# A nanobody against a winged helix-turn-helix domain

An arginine, the first of two side by side at the end of a helix, marks this site on a winged helix-turn-helix domain-containing protein from Pseudomonadota. The binder is a 126-residue nanobody. All structures and binding changes here come from a prediction model, and none is measured.

Target sequence: VWADGVQLILKRRELALIESLIRRAGRVIQRASLIDEVYGFDDEISSNTLDSHISRLRAKLAEANAGVAIHPVRGVGYILDHD

Starting binder: QVQLVESGGGPVEAGGSLRLSCAASGRTSSIYLMAWFRQAPGKEREFLSVLLWSLGIASIADSVKGRFTMSRDPAKITVYLQMNGLKPEDTAVYYCAAVSRRNYNLVRSPSDYDDWGQGTQVTVSS

Computed backbone of the complex, before any changes:
């Protein structure tokens, strides 16, 4: 994946997360919905698994100057929006 | 305004492949999302895929996942729809669309897209 000529390297879960978020760019996506879309029923999910993957994804997007950001919405979920 | 021109459609035998292109011109620096839709005769427009322009990352509709992929060439300001394993039910006019500024509830509804191409016909024979 490339942004502004910089190669953006995403791990499997990070890629799945960004794919899910762009389906609803500009809308808040609930935590449960992201979990259902990205993690299979066979996956082990700790209470912080989603948040950790999102945090790493947010850092990678900022480092690559991607022109988009993921924002937490406390108690609800996450939103992908352009800067 | 962004102008979009699709190409690459045409007749193809079942099981075959096609790659559609959509070249963008005009105010292309503001492009946020690009998408592919199709419309079969007598049907509503169907969402196929959306691509986040800044990263070139795409999300594909479940109905065509595994057969269709979407990609971009930023130097040519062009997106592609690679279609494999084509079936007669894939016969439709394929449309390219773009959003050049933030809109909420984007992706699946045609009404959420600002700019559209004229469409390119894909006809899959059995």
């Amino acid at each position: 994946v490339w942004a502004d000529g910089v190669q953006l390297i995403l791990k499997r879960r990070e890629l799945a997360l960004i794919e899910s978020l762009i389906r609803r760019a500009g809308r808040v996506i609930q935590r449960a919905s992201l979990i259902d879309e990205v993690y299979g029923f066979d996956d082990e999910i700790s209470s912080n698994t989603l948040d950790s993957h999102i945090s790493r994804l947010r850092a990678k997007l900022a480092e690559a100057n991607a022109g988009v950001a993921i924002h937490p919405v406390r108690g609800v979920g996450y939103i992908l929006d352009h800067d | 305004q962004v102008q979009l021109v699709e190409s690459g459609g045409g007749p193809v035998e079942a099981g075959g492949s096609l790659r559609l292109s959509c070249a963008a011109s005009g105010r292309t620096s503001s492009i946020y999302l690009m998408a592919w839709f199709r419309q079969a005769p007598g049907k509503e427009r169907e969402f196929l895929s959306v691509l986040l322009w800044s990263l070139g990352i795409a999300s594909i509709a479940d109905s065509v996942k595994g057969r269709f992929t979407m990609s971009r060439d930023p130097a040519k300001i062009t997106v592609y729809l690679q279609m494999n394993g084509l079936k007669p039910e894939d016969t439709a006019v394929y449309y390219c669309a773009a959003v050049s500024r933030r809109n909420y509830n984007l992706v699946r509804s045609p009404s959420d897209y600002d700019d559209w191409g004229q469409g390119t016909q894909v006809t899959v024979s059995s």

Numbering runs sequentially along each chain, without an antibody scheme. Every swap is made in the binder's current lead, initially the starting design, which the model cannot dock with confidence.

## CDR2 and its neighbors

Q: Could you tell me whether V50W with S54V tends to improve or spoil binding?

A: It is predicted to spoil it. These CDR2 swaps add a large aromatic ring and remove a hydroxyl, but the pose stays uncertain, so contacts cannot explain the decline.

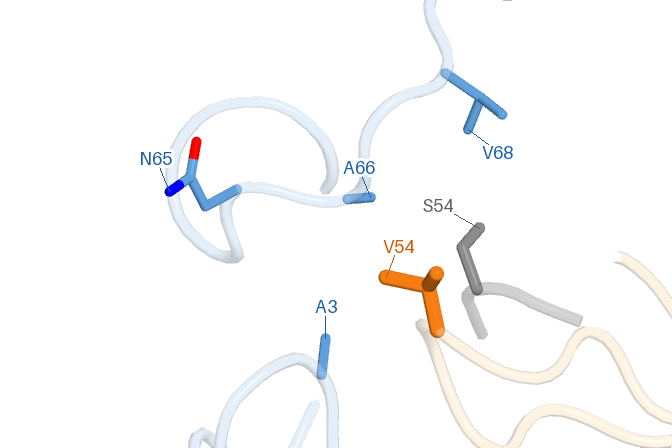
S54V near target A3, N65, A66 and V68, with the old side chain gray, the new one orange and target residues blue. Throughout, dashed lines are the polar contacts of just the one model drawn; some don't hold up in repeat predictions, and the text doesn't count them.

Q: If you tried I57V and V107R, what would you anticipate?

A: A predicted decline. CDR2 loses a methyl group and CDR3 gains a positive charge, and no reliable pose emerges.

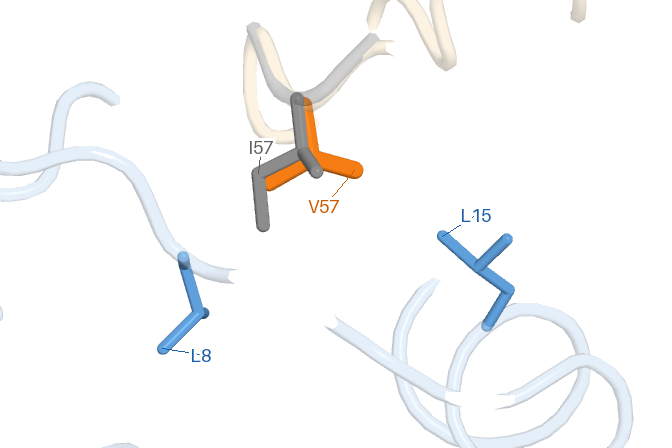
I57V near target L8 and L15, with the old binder laid onto the new pose.

Q: Are L55I and A58E worth it?

A: Probably not; binding is predicted to fall. Shifting a side-chain branch and adding an acid in CDR2 leaves the docking unresolved.

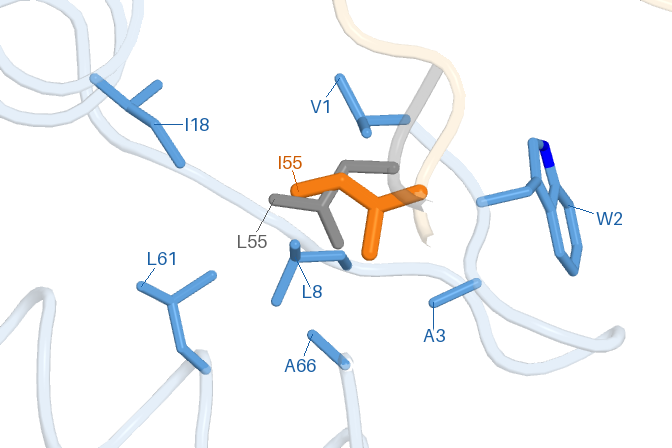
L55I near target W2, L8, I18, L61 and A66.

Q: Does S59H with N105E help or hurt?

A: The model expects it to hurt. CDR2 gains an imidazole and CDR3 a negative charge, with no trustworthy contacts to interpret.

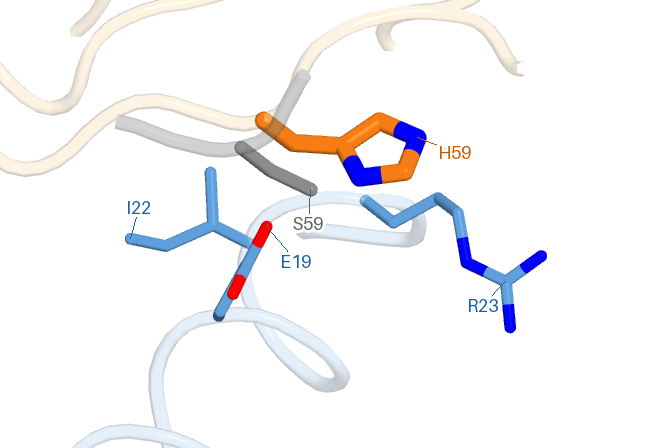
S59H near target E19, I22 and R23.

Q: What would you expect from I57M and A58V?

A: Weaker predicted binding. CDR2 becomes more flexible at one position and bulkier at the next, yet finds no definite placement.

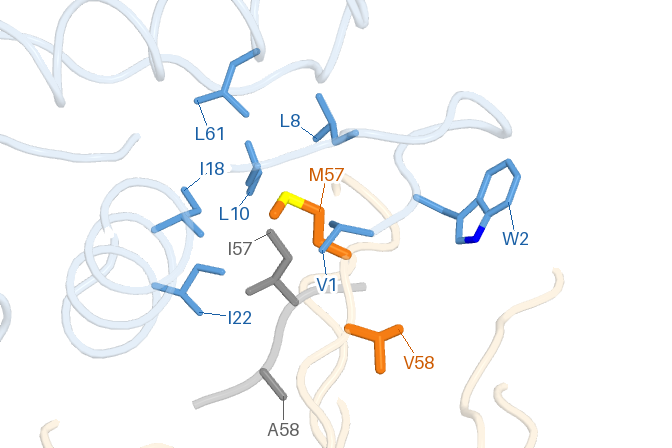
I57M and A58V near target L8, L10, I18, I22 and L61.

## CDR3 and position 52

Q: I'm thinking about R102K and V107S. Worth it?

A: Probably not, as a loss of binding is predicted. These CDR3 swaps keep a positive charge and make a nonpolar position polar. The pose remains in doubt.

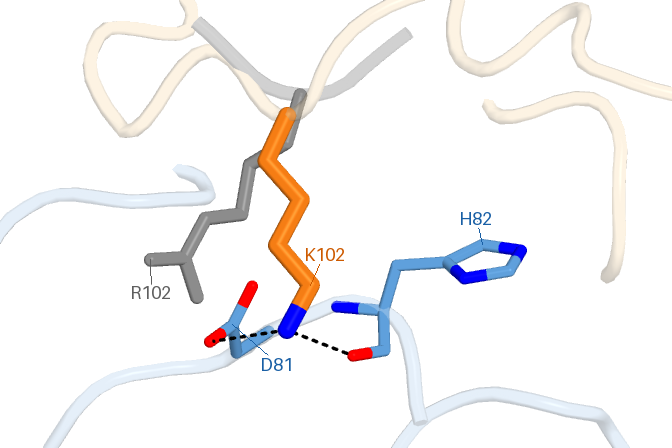
R102K near target D81 and H82.

Q: Would L52D with R102K improve or spoil binding?

A: It spoils it, by the model's estimate. An acid replaces a hydrophobic CDR2 residue alongside the conservative CDR3 swap. Again the docking is too uncertain to say why, and the starting design remains the current lead.

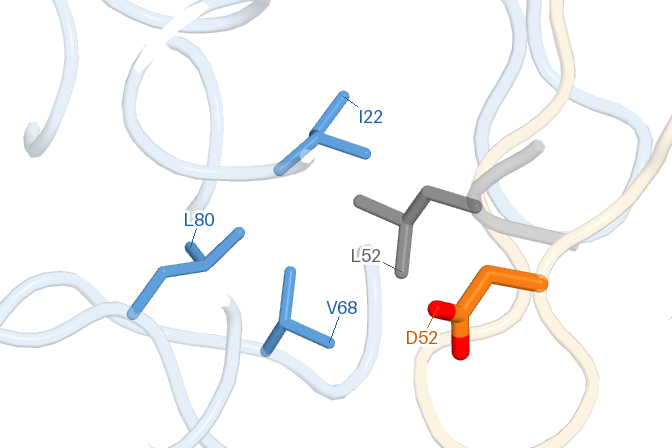
L52D near target I22, V68 and L80.

Q: What outcome would you anticipate for Y104F and L106Y?

A: A large predicted improvement, and a credible pose appears. In CDR3, F104 rests against target A25 and G26, while Y106 lies against target R24 and R27. Phenylalanine has no hydroxyl to bury, and tyrosine offers a flat face to arginine side chains. Either could contribute, and both carry forward in the current lead.

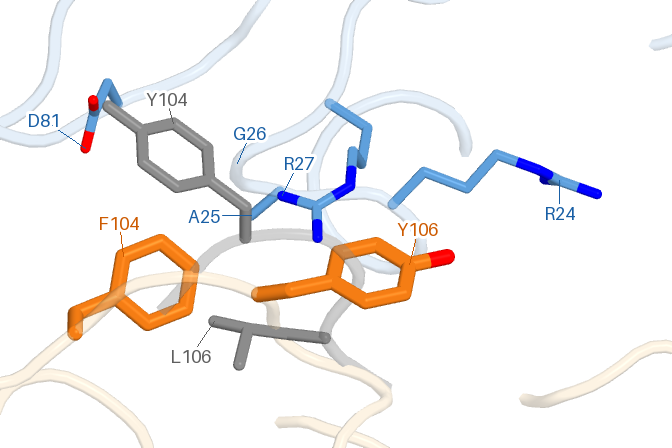
L106Y and Y104F near target R24, A25, G26, R27 and D81.

Q: How about F104Y and R108L: worth trying?

A: Probably not; predicted binding falls sharply. The restored tyrosine leaves target A25 and only grazes G26 and D81. Binder R108 sits close to the like charges of target R23 and R24 but hydrogen-bonds to the R23 backbone, which leucine's side chain cannot do. Binder S59 also loses its packing with target I22, and Y106 with R24. Any relief from repulsion seems outweighed.

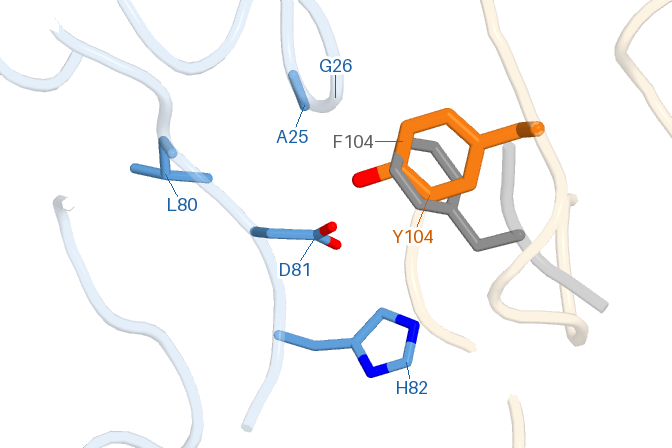
F104Y near target A25, G26, D81 and H82.

Q: Does L52I with V107Q tend to help or harm binding?

A: It is predicted to harm it greatly. In the current lead, L52 touches target I22 and V68. Binder V107 nestles against target R23, R24 and A25, with a backbone-to-backbone hydrogen bond to A25. The variant has no dependable pose, suggesting that altered branching, added polarity or both upset this fit.

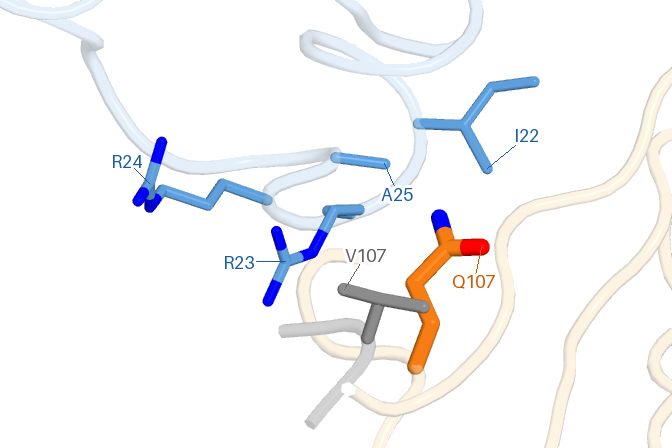
V107Q near target I22, R23, R24 and A25.

## CDR2 along the target helix

Q: If you tried S59A and V99I, what would happen?

A: Predicted binding improves, and this variant becomes the current lead. A59 keeps serine's packing against target E19, I22 and R23 but gives up hydrogen bonds to R23 and the E19 backbone. Position 99, in CDR3, has no lasting target contact before or after.

Elsewhere, binder Y32 moves its hydrogen bond from the backbone of target H82 to that of G67, and R102 gains a salt bridge with target D83. Binder N103 meets target H82 as R101 leaves it, and V50 loses target R23. The gain may reflect this resettling, which cannot be assigned to either swap.

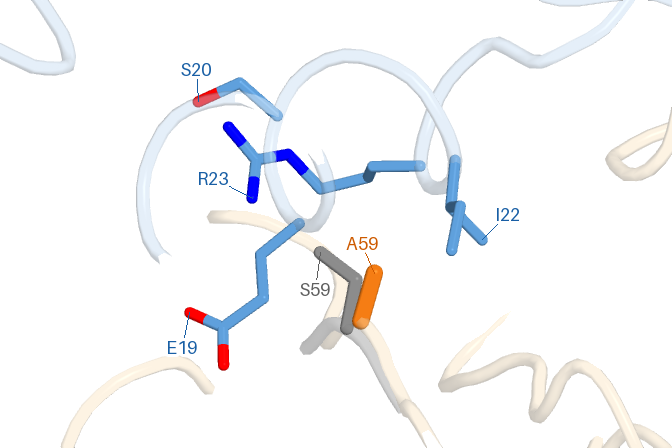
S59A near target E19, S20, I22 and R23.

Q: Is there anything to gain from L52Y and Y106L?

A: Probably not; a steep fall in binding is predicted, and the pose becomes unreliable. Tyrosine may crowd the spot where L52 meets target I22 and V68, while leucine removes the ring lying against target R24 and R27.

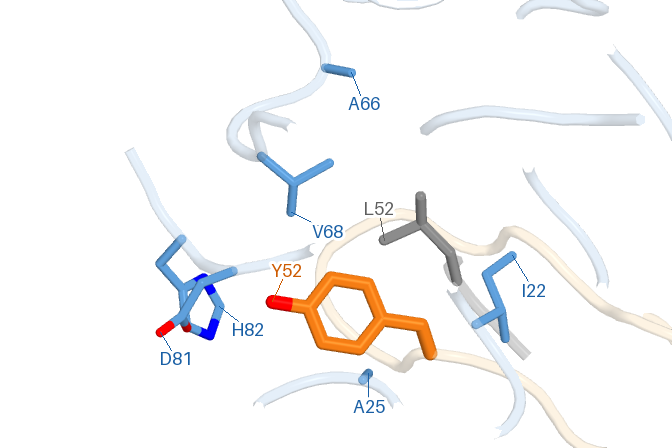
L52Y near target I22, A25, V68 and H82.

Q: Could you say whether L55N with G56S improves or spoils binding?

A: It spoils it badly in the model. Binder L55 leans on target A66 and G56 brushes W2, whereas the variant cannot be placed with confidence. Asparagine may suit that nonpolar contact poorly, and serine may restrict a turn that glycine allows.

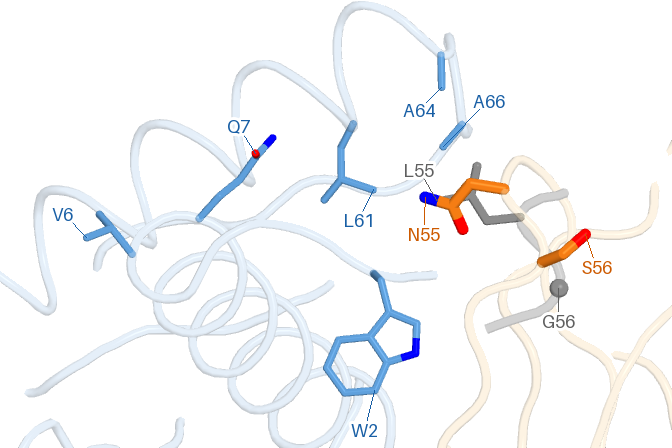
L55N and G56S near target W2, V6, L61 and A66.

Q: What would you anticipate from A59F and Y106T?

A: A large predicted decline, with no convincing pose. Phenylalanine may be too big where A59 meets target E19, I22 and R23, and threonine cannot match the surface Y106 offers to target R24 and R27.

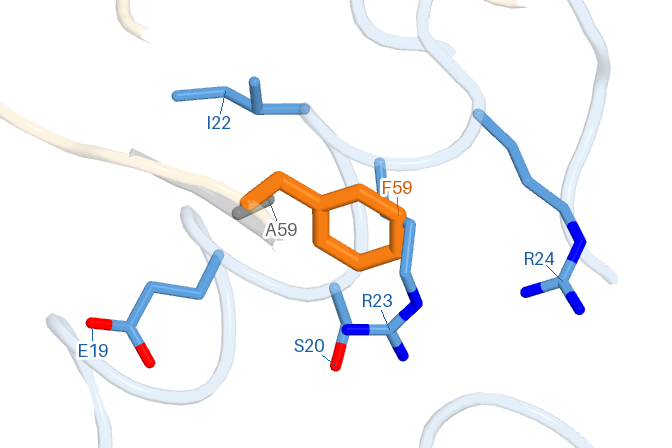
A59F near target E19, I22 and R23, with the variant laid onto the earlier design's pose.

## Around target V68 and H82

Q: Are Y32I and N103R worth a try?

A: Probably, yes. A gain in binding is predicted, and both join the current lead. In CDR1, I32 still touches target G67 but loses tyrosine's hydrogen bond to that backbone and its contact with H82. In CDR3, R103 only skims target H82, where asparagine sits snugly. Binder S54 loses a hydrogen bond to the backbone of target A66, L55 its contact with A66, and D62 a salt bridge with target R23. These losses do not explain the gain.

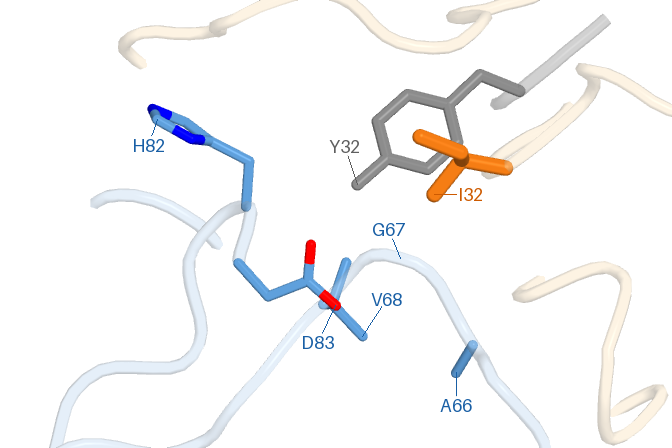
Y32I near target A66, G67, V68 and H82.

Q: Does A59L with F104I improve or spoil binding?

A: It is predicted to spoil it severely. L59 keeps alanine's partners, but I104 retains only target A25, whereas F104 also reaches V68, D81 and H82. Binder L55 gains target L61, while V50 loses target I22 and L52 loses V68. The missing ring is a plausible cause, though leucine's bulk may also shift CDR2.

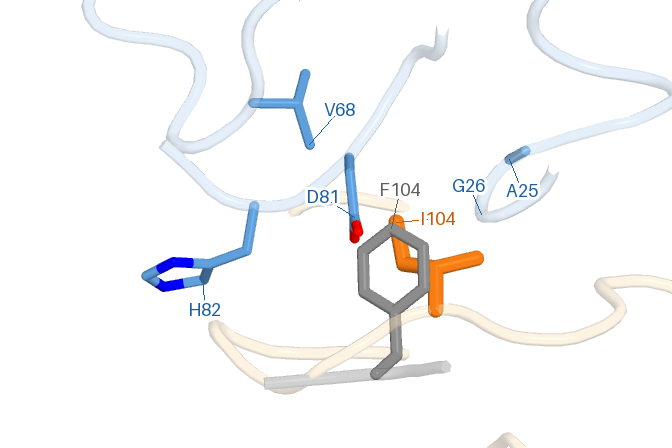
F104I near target A25, V68, D81 and H82.

## The whole interface

The best design carries Y32I, S59A, V99I, N103R, Y104F and L106Y. It has a confident modelled interface and is predicted to bind far better than the start.

Final binder: QVQLVESGGGPVEAGGSLRLSCAASGRTSSIILMAWFRQAPGKEREFLSVLLWSLGIAAIADSVKGRFTMSRDPAKITVYLQMNGLKPEDTAVYYCAAISRRRFNYVRSPSDYDDWGQGTQVTVSS

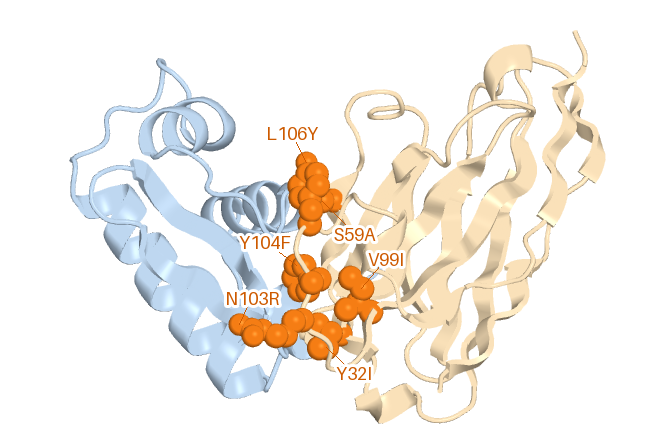
The final complex, with the target pale blue, the binder pale orange and side chains that differ from the start as orange spheres.

The predictions favor a nonpolar CDR2 face. Binder V50, L52, I57 and a small A59 gather around target I22, with L52 also reaching V68, I57 reaching L15 and I18, and L55 touching V6. In CDR3 they favor phenylalanine at 104 between target A25, V68, D81 and H82, tyrosine at 106 against R24 and R27, and valine at 107, its backbone bonded to A25. Binder I60 and N105 add backbone hydrogen bonds to target R23 and R27, and framework R72 pairs with target D4.

Since the swaps come in pairs, individual preferences are inferences. The predictions argue against bulk at 59, replacing either ring at 104 or 106, changing L52, and polar residues at 55 or 107. They give no support to removing binder R108 merely because it sits near the target's arginines.